# Mutating an antibody Fv against a Nevevirus VRR-NUC domain-containing protein

Target, the Nevevirus VRR-NUC domain-containing protein: MNEAKFQNTVLKPRIKDTFPGCIVMKNDPNIIQGIPDLTVLYQDKYALLEVKKSRTAPHQPNQDYYIEEVQNMGGYARFVYPENIEEVLADMNLWFNK

Starting Fv, with heavy (HC) and light (LC) chains each numbered sequentially: VH: EVQLLESGGGLVQPGGSLRLSCAASGFIFHEYQMAWVRQAPGKGLEWVSRIGLSDKNIHYADSVKGRFTISRDNSKNTLYLQMNSLRAEDTAVYYCAGRDLQSGRVTSNARDRIFEHWGQGTLVTVSS VL: DIQMTQSPSSLSASVGDRVTITCRASQSISDYLAWYQQKPGKAPKLLIYKASTLQTGVPSRFSGSGSGTEFSLTISGLQPDDFATYYCQQGNSDLITFGQGTKVEIK

Structure prediction before any mutation:
């Protein structure tokens, strides 16, 4: 399954099911190169997700930078792929209810 | 099981150079922040250097800045520490340490700057 | 640099005792404090992070508390495996620092 198909047919529907009423924004890489693919707004918090087609898919340096920087700010940011989607959704649920 | 194995330690003269390696296995290396922590004989722990997922996230202790260079090769699952202009006070066991940025921990992330996994260390002795 | 001061430097205790080790930061570190255990000839082992969160696989007799500048590690019901040196570590700053260590010895 390619990255775009995973994002649009699996990940986004699962996010919306798991966090009813959330806002999912697709971030524009032409404005901020390497910005994580998705911002999820839910309750009074946010989560940034970089979508990968697989666990072993290579990371781009700018993607690594933004994931680390959001985490350094105390925010929630992760790489998400088919192999970890259940873990990430459970973890985001704990994050949003902190 | 996460494994970190240091190598490259030995006896070196003051002013000399040495390169340490840390071979990683049992985890996705490119998702880990990596670090070197040293311990002089009979002394406490001293952080040396840390490298994130990005080359913009490299930090050094003041005591080694300008003399030591941390680097990583994600294709070889290996962390490096190049040590130049070695001094007697650099004598220590050097530990490789790492932290998973993709762990399922809700309350932790890169911000807490912890060392979750450790190797068993390699001894560097700087002596004439 | 943020200085981390542990006390006591060493203590003697018996199996079953409750022991408390304190760690003081020279400035506020919020809750970005970790505790490590180290036995002679071995690598350190993470026990507690974010001041009070227990690392996976660490026995529940270990607990941590504190925030700001004052922190403690408590071992309730000391076991033979717990005789070791303990270090606190701050991660509030990019320049990471450890306490000087506290050695827990058999009485």
């Amino acid at each position: 399954m390619n990255e775009a198909k995973f994002q649009n047919t699996v990940l986004k529907p699962r996010i919306k099911d798991t966090f009813p009423g959330c806002i999912v924004m697709k971030n524009d890489p032409n404005i901020i190169q390497g910005i994580p693919d998705l911002t999820v707004l839910y309750q009074d918090k946010y989560a940034l997700l970089e979508v990968k087609k697989s666990r072993t898919a290579p990371h781009q340096p700018n993607q690594d930078y933004y994931i680390e920087e959001v985490q350094n700010m105390g925010g929630y940011a992760r790489f998400v792929y088919p192999e970890n989607i259940e873990e990430v959704l459970a973890d985001m649920n704990l994050w949003f209810n902190k | 099981e996460v494994q970190l194995l240091e190598s490259g330690g030995g006896l070196v003269q003051p002013g000399g150079s040495l390169r340490l390696s840390c071979a990683a296995s049992g985890f996705i290396f490119h998702e880990y922040q990596m670090a070197w922590v040293r311990q002089a004989p009979g002394k406490g722990l001293e952080w040396v250097s840390r490298i994130g997922l990005s080359d913009k996230n490299i930090h050094y202790a003041d005591s080694v800045k300008g003399r030591f260079t941390i680097s990583r090769d994600n294709s070889k699952n290996t962390l490096y520490l190049q040590m130049n202009s070695l001094r007697a006070e650099d004598t220590a066991v050097y530990y490789c340490a790492g932290r998973d940025l993709q762990s399922g921990r809700v309350t932790s992330n890169a911000r807490d700057r912890i060392f979750e996994h450790w190797g068993q260390g390699t001894l560097v002795t700087v002596s004439s | 640099d943020i200085q981390m001061t542990q006390s006591p430097s060493s203590l003697s205790a018996s199996v079953g005792d409750r022991v408390t080790i304190t760690c003081r930061a020279s400035q506020s570190i919020s809750d970005y404090l970790a505790w490590y255990q180290q036995k002679p000839g071995k690598a350190p082992k993470l026990l507690i992070y974010k001041a009070s969160t227990l690392q996976t696989g660490v026995p529940s007799r270990f607990s941590g508390s504190g925030s700001g500048t004052e922190f403690s590690l408590t071992i309730s019901g000391l076991q033979p495996d717990d005789f070791a040196t303990y270090y606190c570590q701050q991660g509030n700053s990019d320049l990471i620092t450890f306490g000087q260590g506290t050695k827990v010895e058999i009485k």

All structures and binding effects here were predicted by computer, not measured at the bench.

## HC S54K and S103G

HC Ser54 rested against target Tyr65, and the HC Ser103 backbone hydrogen-bonded to target Arg78. The mutant gave a large predicted loss against the starting design, which remained the incumbent (the best so far). It could not be placed reliably, though glycine may have loosened CDR-H3.

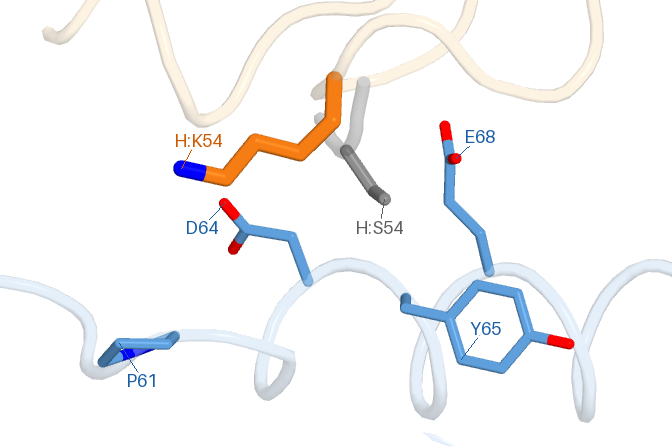
HC S54K near target Tyr65 and Glu68, with the old side chain gray, the new one orange and target residues blue. Only one of the repeated predictions is pictured each time, with dashes for its possible hydrogen bonds; the text counts only contacts that most of the models share.

## HC I28L and T107M

HC Ile28 lay against target Arg55, while HC Thr107 grazed target Lys98. Predicted affinity was essentially unchanged, so neither mutation was kept. Leucine preserved the Arg55 contact and methionine reached target Trp95 and Lys98, but HC Ser54 left target Tyr65, perhaps offsetting any benefit.

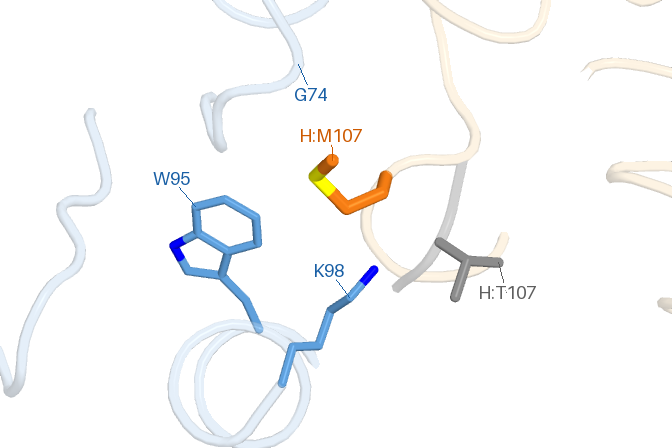
HC T107M beside target Trp95 and Lys98.

## HC G52Y, L101K and N109D

HC Gly52 skimmed target Glu68. HC Leu101 leaned on Glu68 and hydrogen-bonded through its backbone to target Gln71, which HC Asn109 also touched. This mutant was expected to be a far weaker binder and was dropped. Its position was uncertain; tyrosine may not fit in a glycine's space.

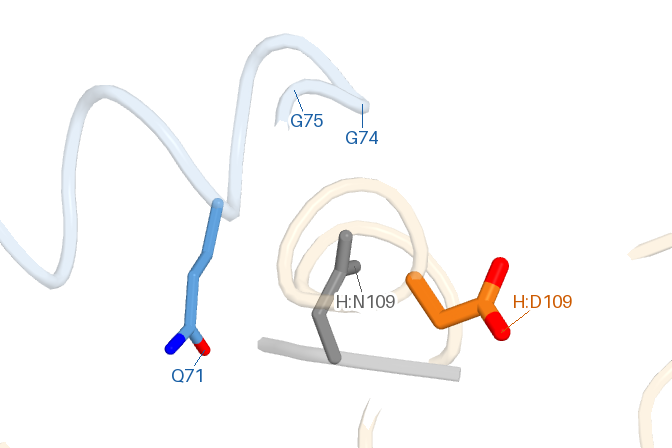
HC N109D, laid onto the earlier design's pose, near target Gln71, Gly74 and Gly75.

## HC N57K, L101G and R111N

HC Asn57 hydrogen-bonded to target Glu68, HC Leu101 contacted Glu68 and Gln71, and HC Arg111 bonded to the target Asn72 backbone. Changing all three was expected to reduce affinity sharply, and the incumbent stayed. No dependable complex emerged, possibly because several supports along one target helix were disturbed together.

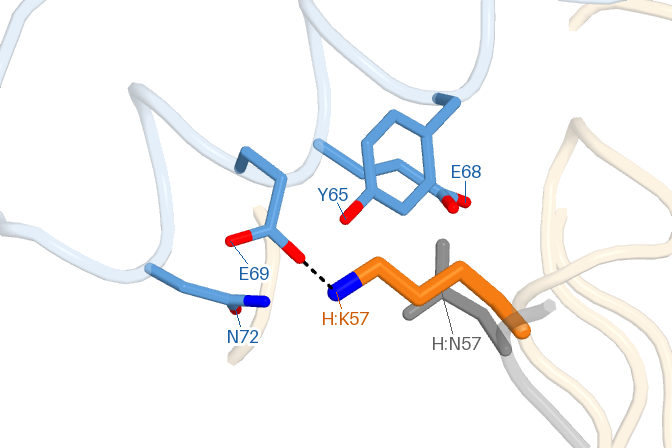
HC N57K near target Glu68 and Glu69.

## HC Q33Y and Q102E

HC Gln33 hydrogen-bonded to target Glu68, while HC Gln102 nestled against target Arg78 and Phe79, bonding to both. A large predicted loss ruled the pair out and left the binding mode unclear. Glutamate lacks glutamine's side-chain hydrogen-bond donor, which might matter at the Phe79 backbone.

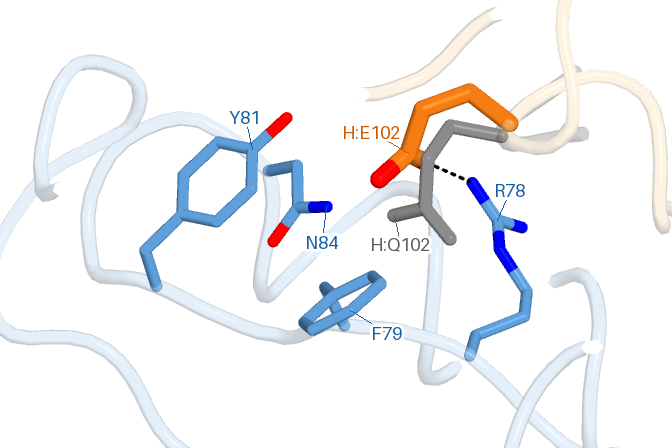
HC Q102E beside target Arg78 and Phe79.

## HC I28Y, Q102V and N109Y

HC Ile28 touched target Arg55, HC Gln102 held target Arg78 and Phe79, and HC Asn109 met target Gln71. These mutations were expected to hurt and were discarded. The modelled placement was doubtful, but valine cannot make glutamine's side-chain bonds, and either tyrosine could have caused crowding.

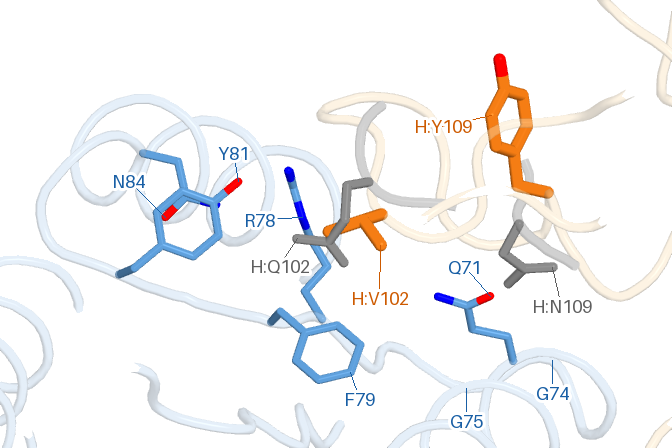
HC Q102V and N109Y with target Gln71, Arg78 and Phe79.

## HC I28K and R113Y

HC Ile28 sat against target Arg55, and HC Arg113 only brushed target Asn72. The modelled interaction got much weaker, leaving the incumbent in place. Repulsion between lysine and Arg55 is plausible, though there was no trustworthy structure to check.

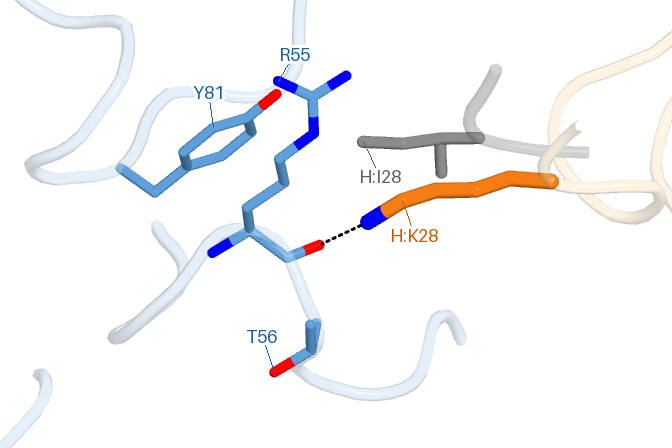
HC I28K next to target Arg55.

## HC H30Q and N109S

HC His30 lay against and hydrogen-bonded to target His59, while HC Asn109 contacted target Gln71. The pair brought a predicted gain and became the incumbent. Gln30 stayed against His59 but bonded to the target Ala57 backbone, and Ser109 barely reached Gln71. Flexible glutamine may suit this target loop better, although serine's share is unknown.

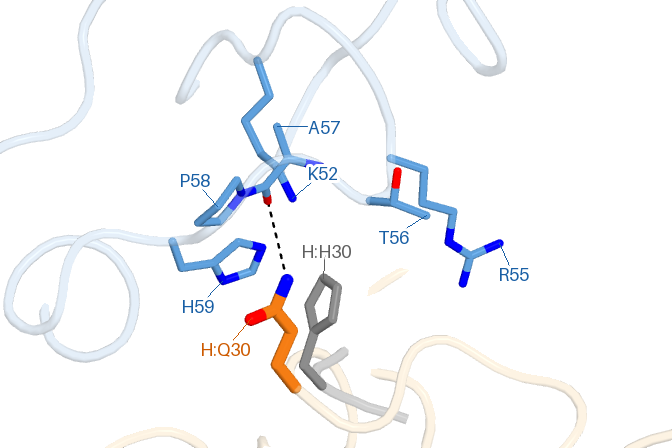
HC H30Q near target Ala57 and His59.

## HC L53E, G104Y and S108N

HC Leu53 fitted against target Asp64, Glu68 and Phe79, with a backbone bond to Glu68. HC Gly104 skirted target Arg78 and Asp91, and HC Ser108 grazed target Gln71. Predicted to be a much weaker binder, the mutant was rejected. It had no convincing placement; glutamate between two acidic residues is one likely cause.

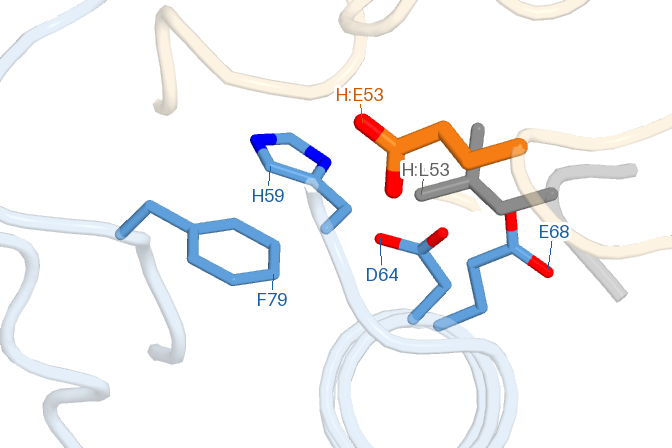
HC L53E among target Asp64, Glu68 and Phe79.

## HC S54F and R105D

HC Ser54 contacted target Tyr65, and HC Arg105 lightly touched target Asp91 and Leu94. The result was a predicted loss, so neither was adopted. Phe54 met target Gln60, Pro61 and Asp64 instead, while Asp105 made no lasting contact. HC Val106 lost its backbone bond to Asp91, suggesting that like charges pushed the loop away.

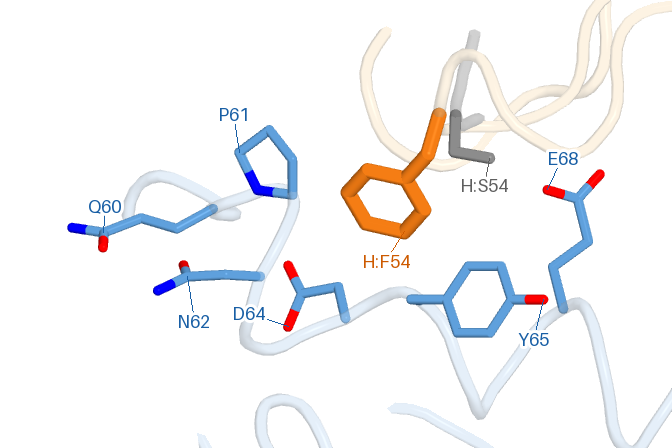
HC S54F near target Gln60, Pro61 and Asp64.

## HC Q102E and A110P

HC Gln102 bonded to target Arg78 and Phe79, and HC Ala110 rested on target Gln71 with a backbone hydrogen bond. The substitutions were expected to hurt badly and were left behind. The complex was too uncertain to interpret, but proline removes a backbone NH, and Q102E had now appeared in two large predicted losses.

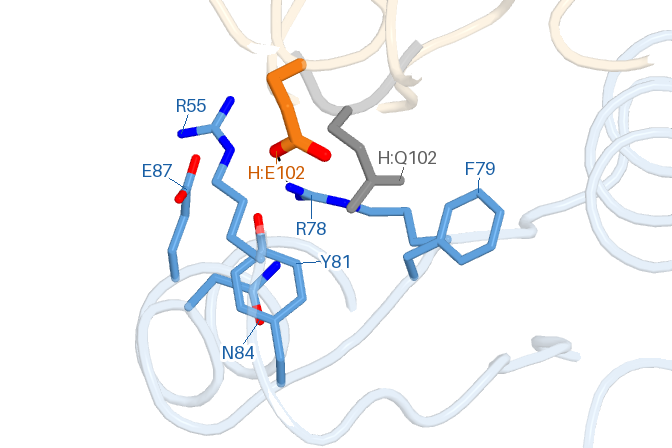
HC Q102E with target Arg78, Phe79 and Tyr81.

## HC I28L and V106A

HC Ile28 adjoined target Arg55, while HC Val106 touched target Leu94 and bonded through its backbone to target Asp91. This pair was expected to enhance affinity and was carried forward.

Leu28 kept the Arg55 contact. Ala106 settled against target Asp91, Leu94 and Trp95 and added a backbone bond to target Lys98. A smaller side chain probably let the loop approach more closely, although V106A was never tried alone.

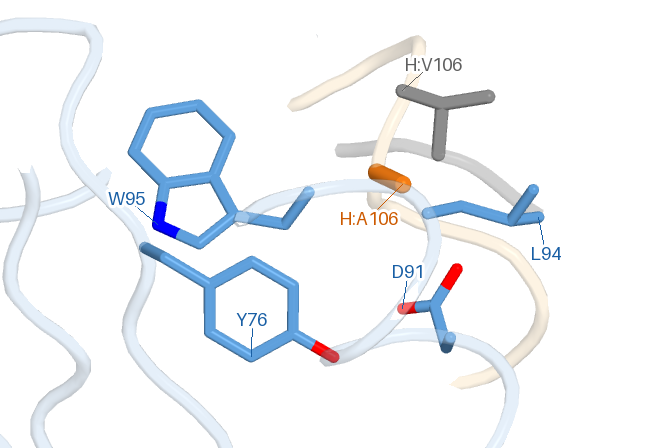
HC V106A against target Asp91, Leu94 and Trp95.

## HC L28I, G52A and L53G

HC Leu28 touched target Arg55, HC Gly52 skimmed target Glu68, and HC Leu53 covered target Asp64 and Glu68. With a large predicted loss, the mutant did not displace the incumbent. No reliable arrangement was found; removing leucine's bulk or crowding position 52 could each be responsible.

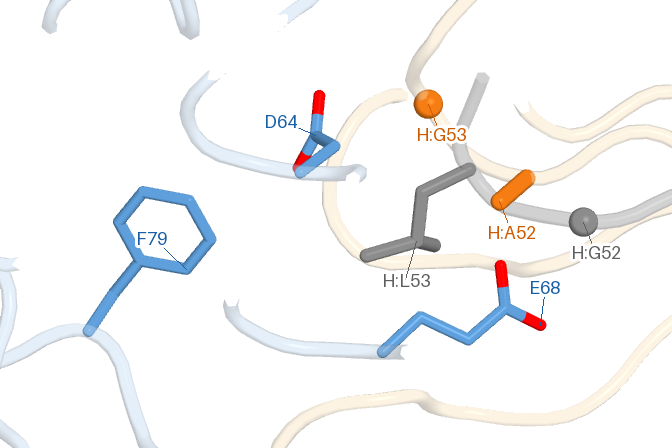
HC L53G and G52A near target Asp64, Glu68 and Phe79.

## HC S54H and R105V

HC Ser54 now only brushed target Pro61, Asp64, Tyr65 and Glu68, and the HC Arg105 backbone bonded to target Asp91. The modelled interaction stayed about as strong, and the incumbent remained. His54 bonded to the target Pro61 backbone and Val105 met target Gln71, Tyr76 and Arg78, while HC Ser109 lost a bond to Gln71. The contacts do not clearly explain the tie.

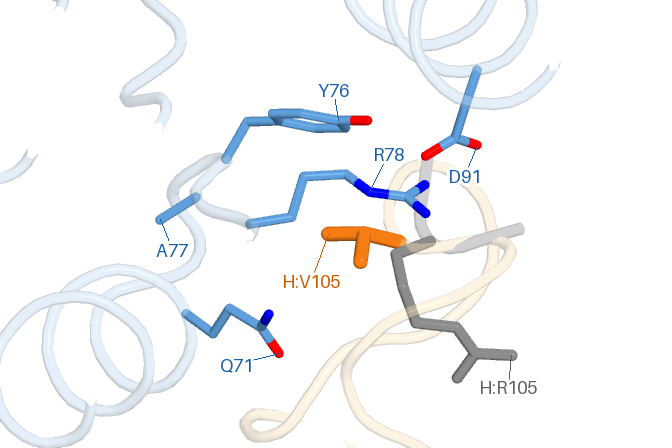
HC R105V beside target Gln71, Tyr76 and Arg78.

## HC L28I and Q30I

HC Leu28 contacted target Arg55, and HC Gln30 touched target His59 while bonding to the target Ala57 backbone. The double mutant was expected to be a weaker binder and was set aside. Both isoleucines kept the nonpolar contacts, but the Ala57 bond vanished and HC Glu31 left His59. That suggests position 30 benefits from a polar tip.

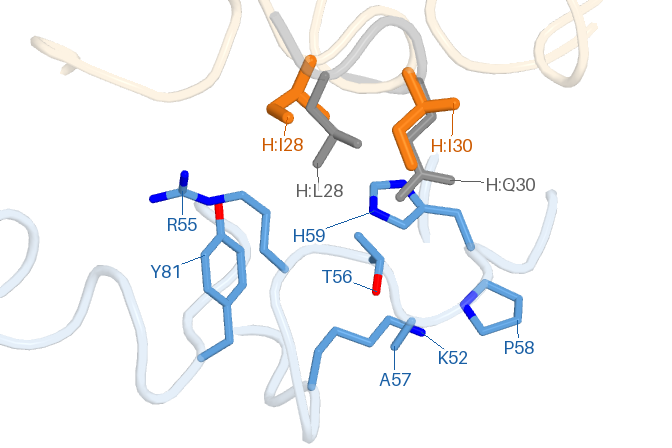
HC Q30I and L28I near target Arg55, Ala57 and His59.

## HC L101V and R105I

HC Leu101 leaned on target Glu68 with a backbone bond to target Gln71, and the HC Arg105 backbone bonded to target Asp91. The modelled interaction got stronger, making this the incumbent.

Val101 kept the Gln71 bond and shifted to target Phe79, while Ile105 lay against target Tyr76 and Arg78. HC Leu53 also reached Phe79. Better hydrophobic coverage of this strand may explain the gain, though valine at 105 had made similar contacts in a neutral mutant.

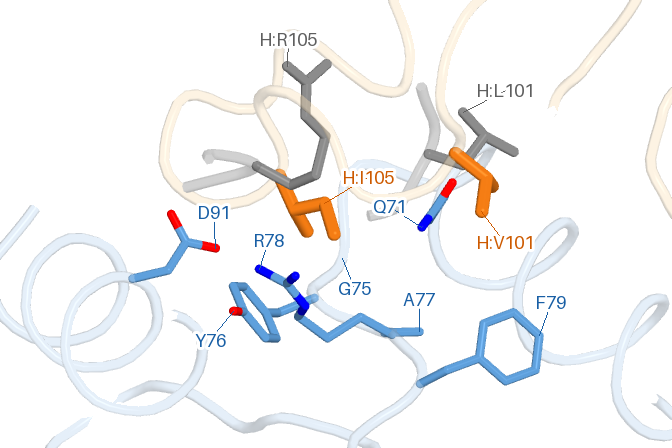
HC R105I and L101V along target Tyr76, Arg78 and Phe79.

## HC D55P, N57H and A110G

HC Asp55 had no persistent target contact, HC Asn57 hydrogen-bonded to target Glu68, and HC Ala110 rested on target Gln71. Together the mutations were expected to help, and all were kept.

His57 lay against target Tyr65 and bonded to both Glu68 and Glu69. Pro55 stayed clear of the target and Gly110 only grazed Gln71, while HC Thr107 and Ser109 gained bonds to target Lys98 and Gly74, respectively. Histidine's ring plausibly suits this aromatic, acidic patch, but changes in loop shape could also have contributed.

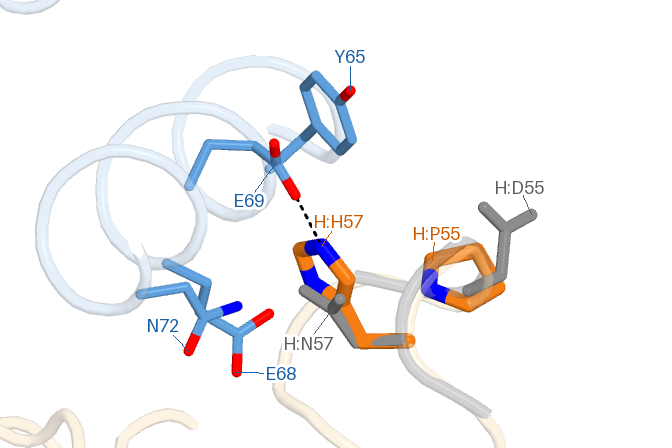
HC N57H and D55P near target Tyr65, Glu68 and Glu69.

## The final design

The best design carried HC I28L, H30Q, D55P, N57H, L101V, R105I, V106A, N109S and A110G, with the LC unchanged. It had a confidently modelled interface and was expected to be a far stronger binder than the start.

Final sequence: VH: EVQLLESGGGLVQPGGSLRLSCAASGFLFQEYQMAWVRQAPGKGLEWVSRIGLSPKHIHYADSVKGRFTISRDNSKNTLYLQMNSLRAEDTAVYYCAGRDVQSGIATSSGRDRIFEHWGQGTLVTVSS VL: DIQMTQSPSSLSASVGDRVTITCRASQSISDYLAWYQQKPGKAPKLLIYKASTLQTGVPSRFSGSGSGTEFSLTISGLQPDDFATYYCQQGNSDLITFGQGTKVEIK

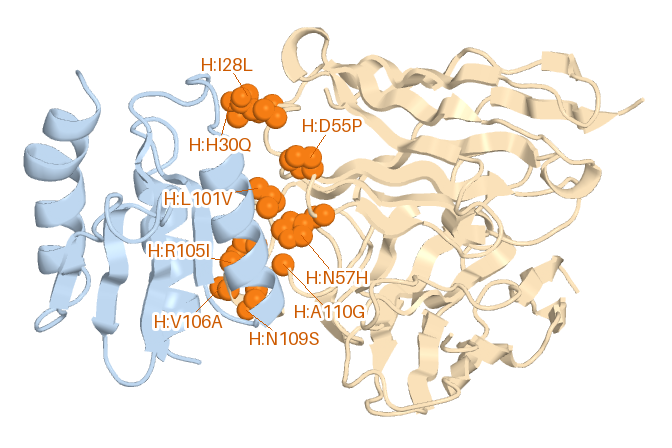
The final complex, with the target pale blue, the binder pale orange and side chains that differ from the start as orange spheres.

## What this target wants

The predictions favored an interface carried by the HC loops. Around target Glu68 and Glu69, they favored hydrogen-bond donors at HC Gln33 and His57, alongside hydrophobic HC Leu53. The target strand from Tyr76 to Phe79 suited aliphatic HC Val101 and Ile105, with HC Gln102 supplying hydrogen bonds.

Small HC Ala106 fitted against target Asp91, Leu94 and Trp95, while HC Ser109 and Arg111 bonded to the target backbone at Gly74 and Asn72. The target loop from Arg55 to His59 suited aliphatic HC Leu28 and polar HC Gln30.

The predictions disfavored acidic residues at HC 53, 102 and 105, lysine at HC 28, replacing HC Gly52, glycine at HC 53 or 101, and proline at HC 110. Every mutant combined changes, so these single-position preferences remain inferences.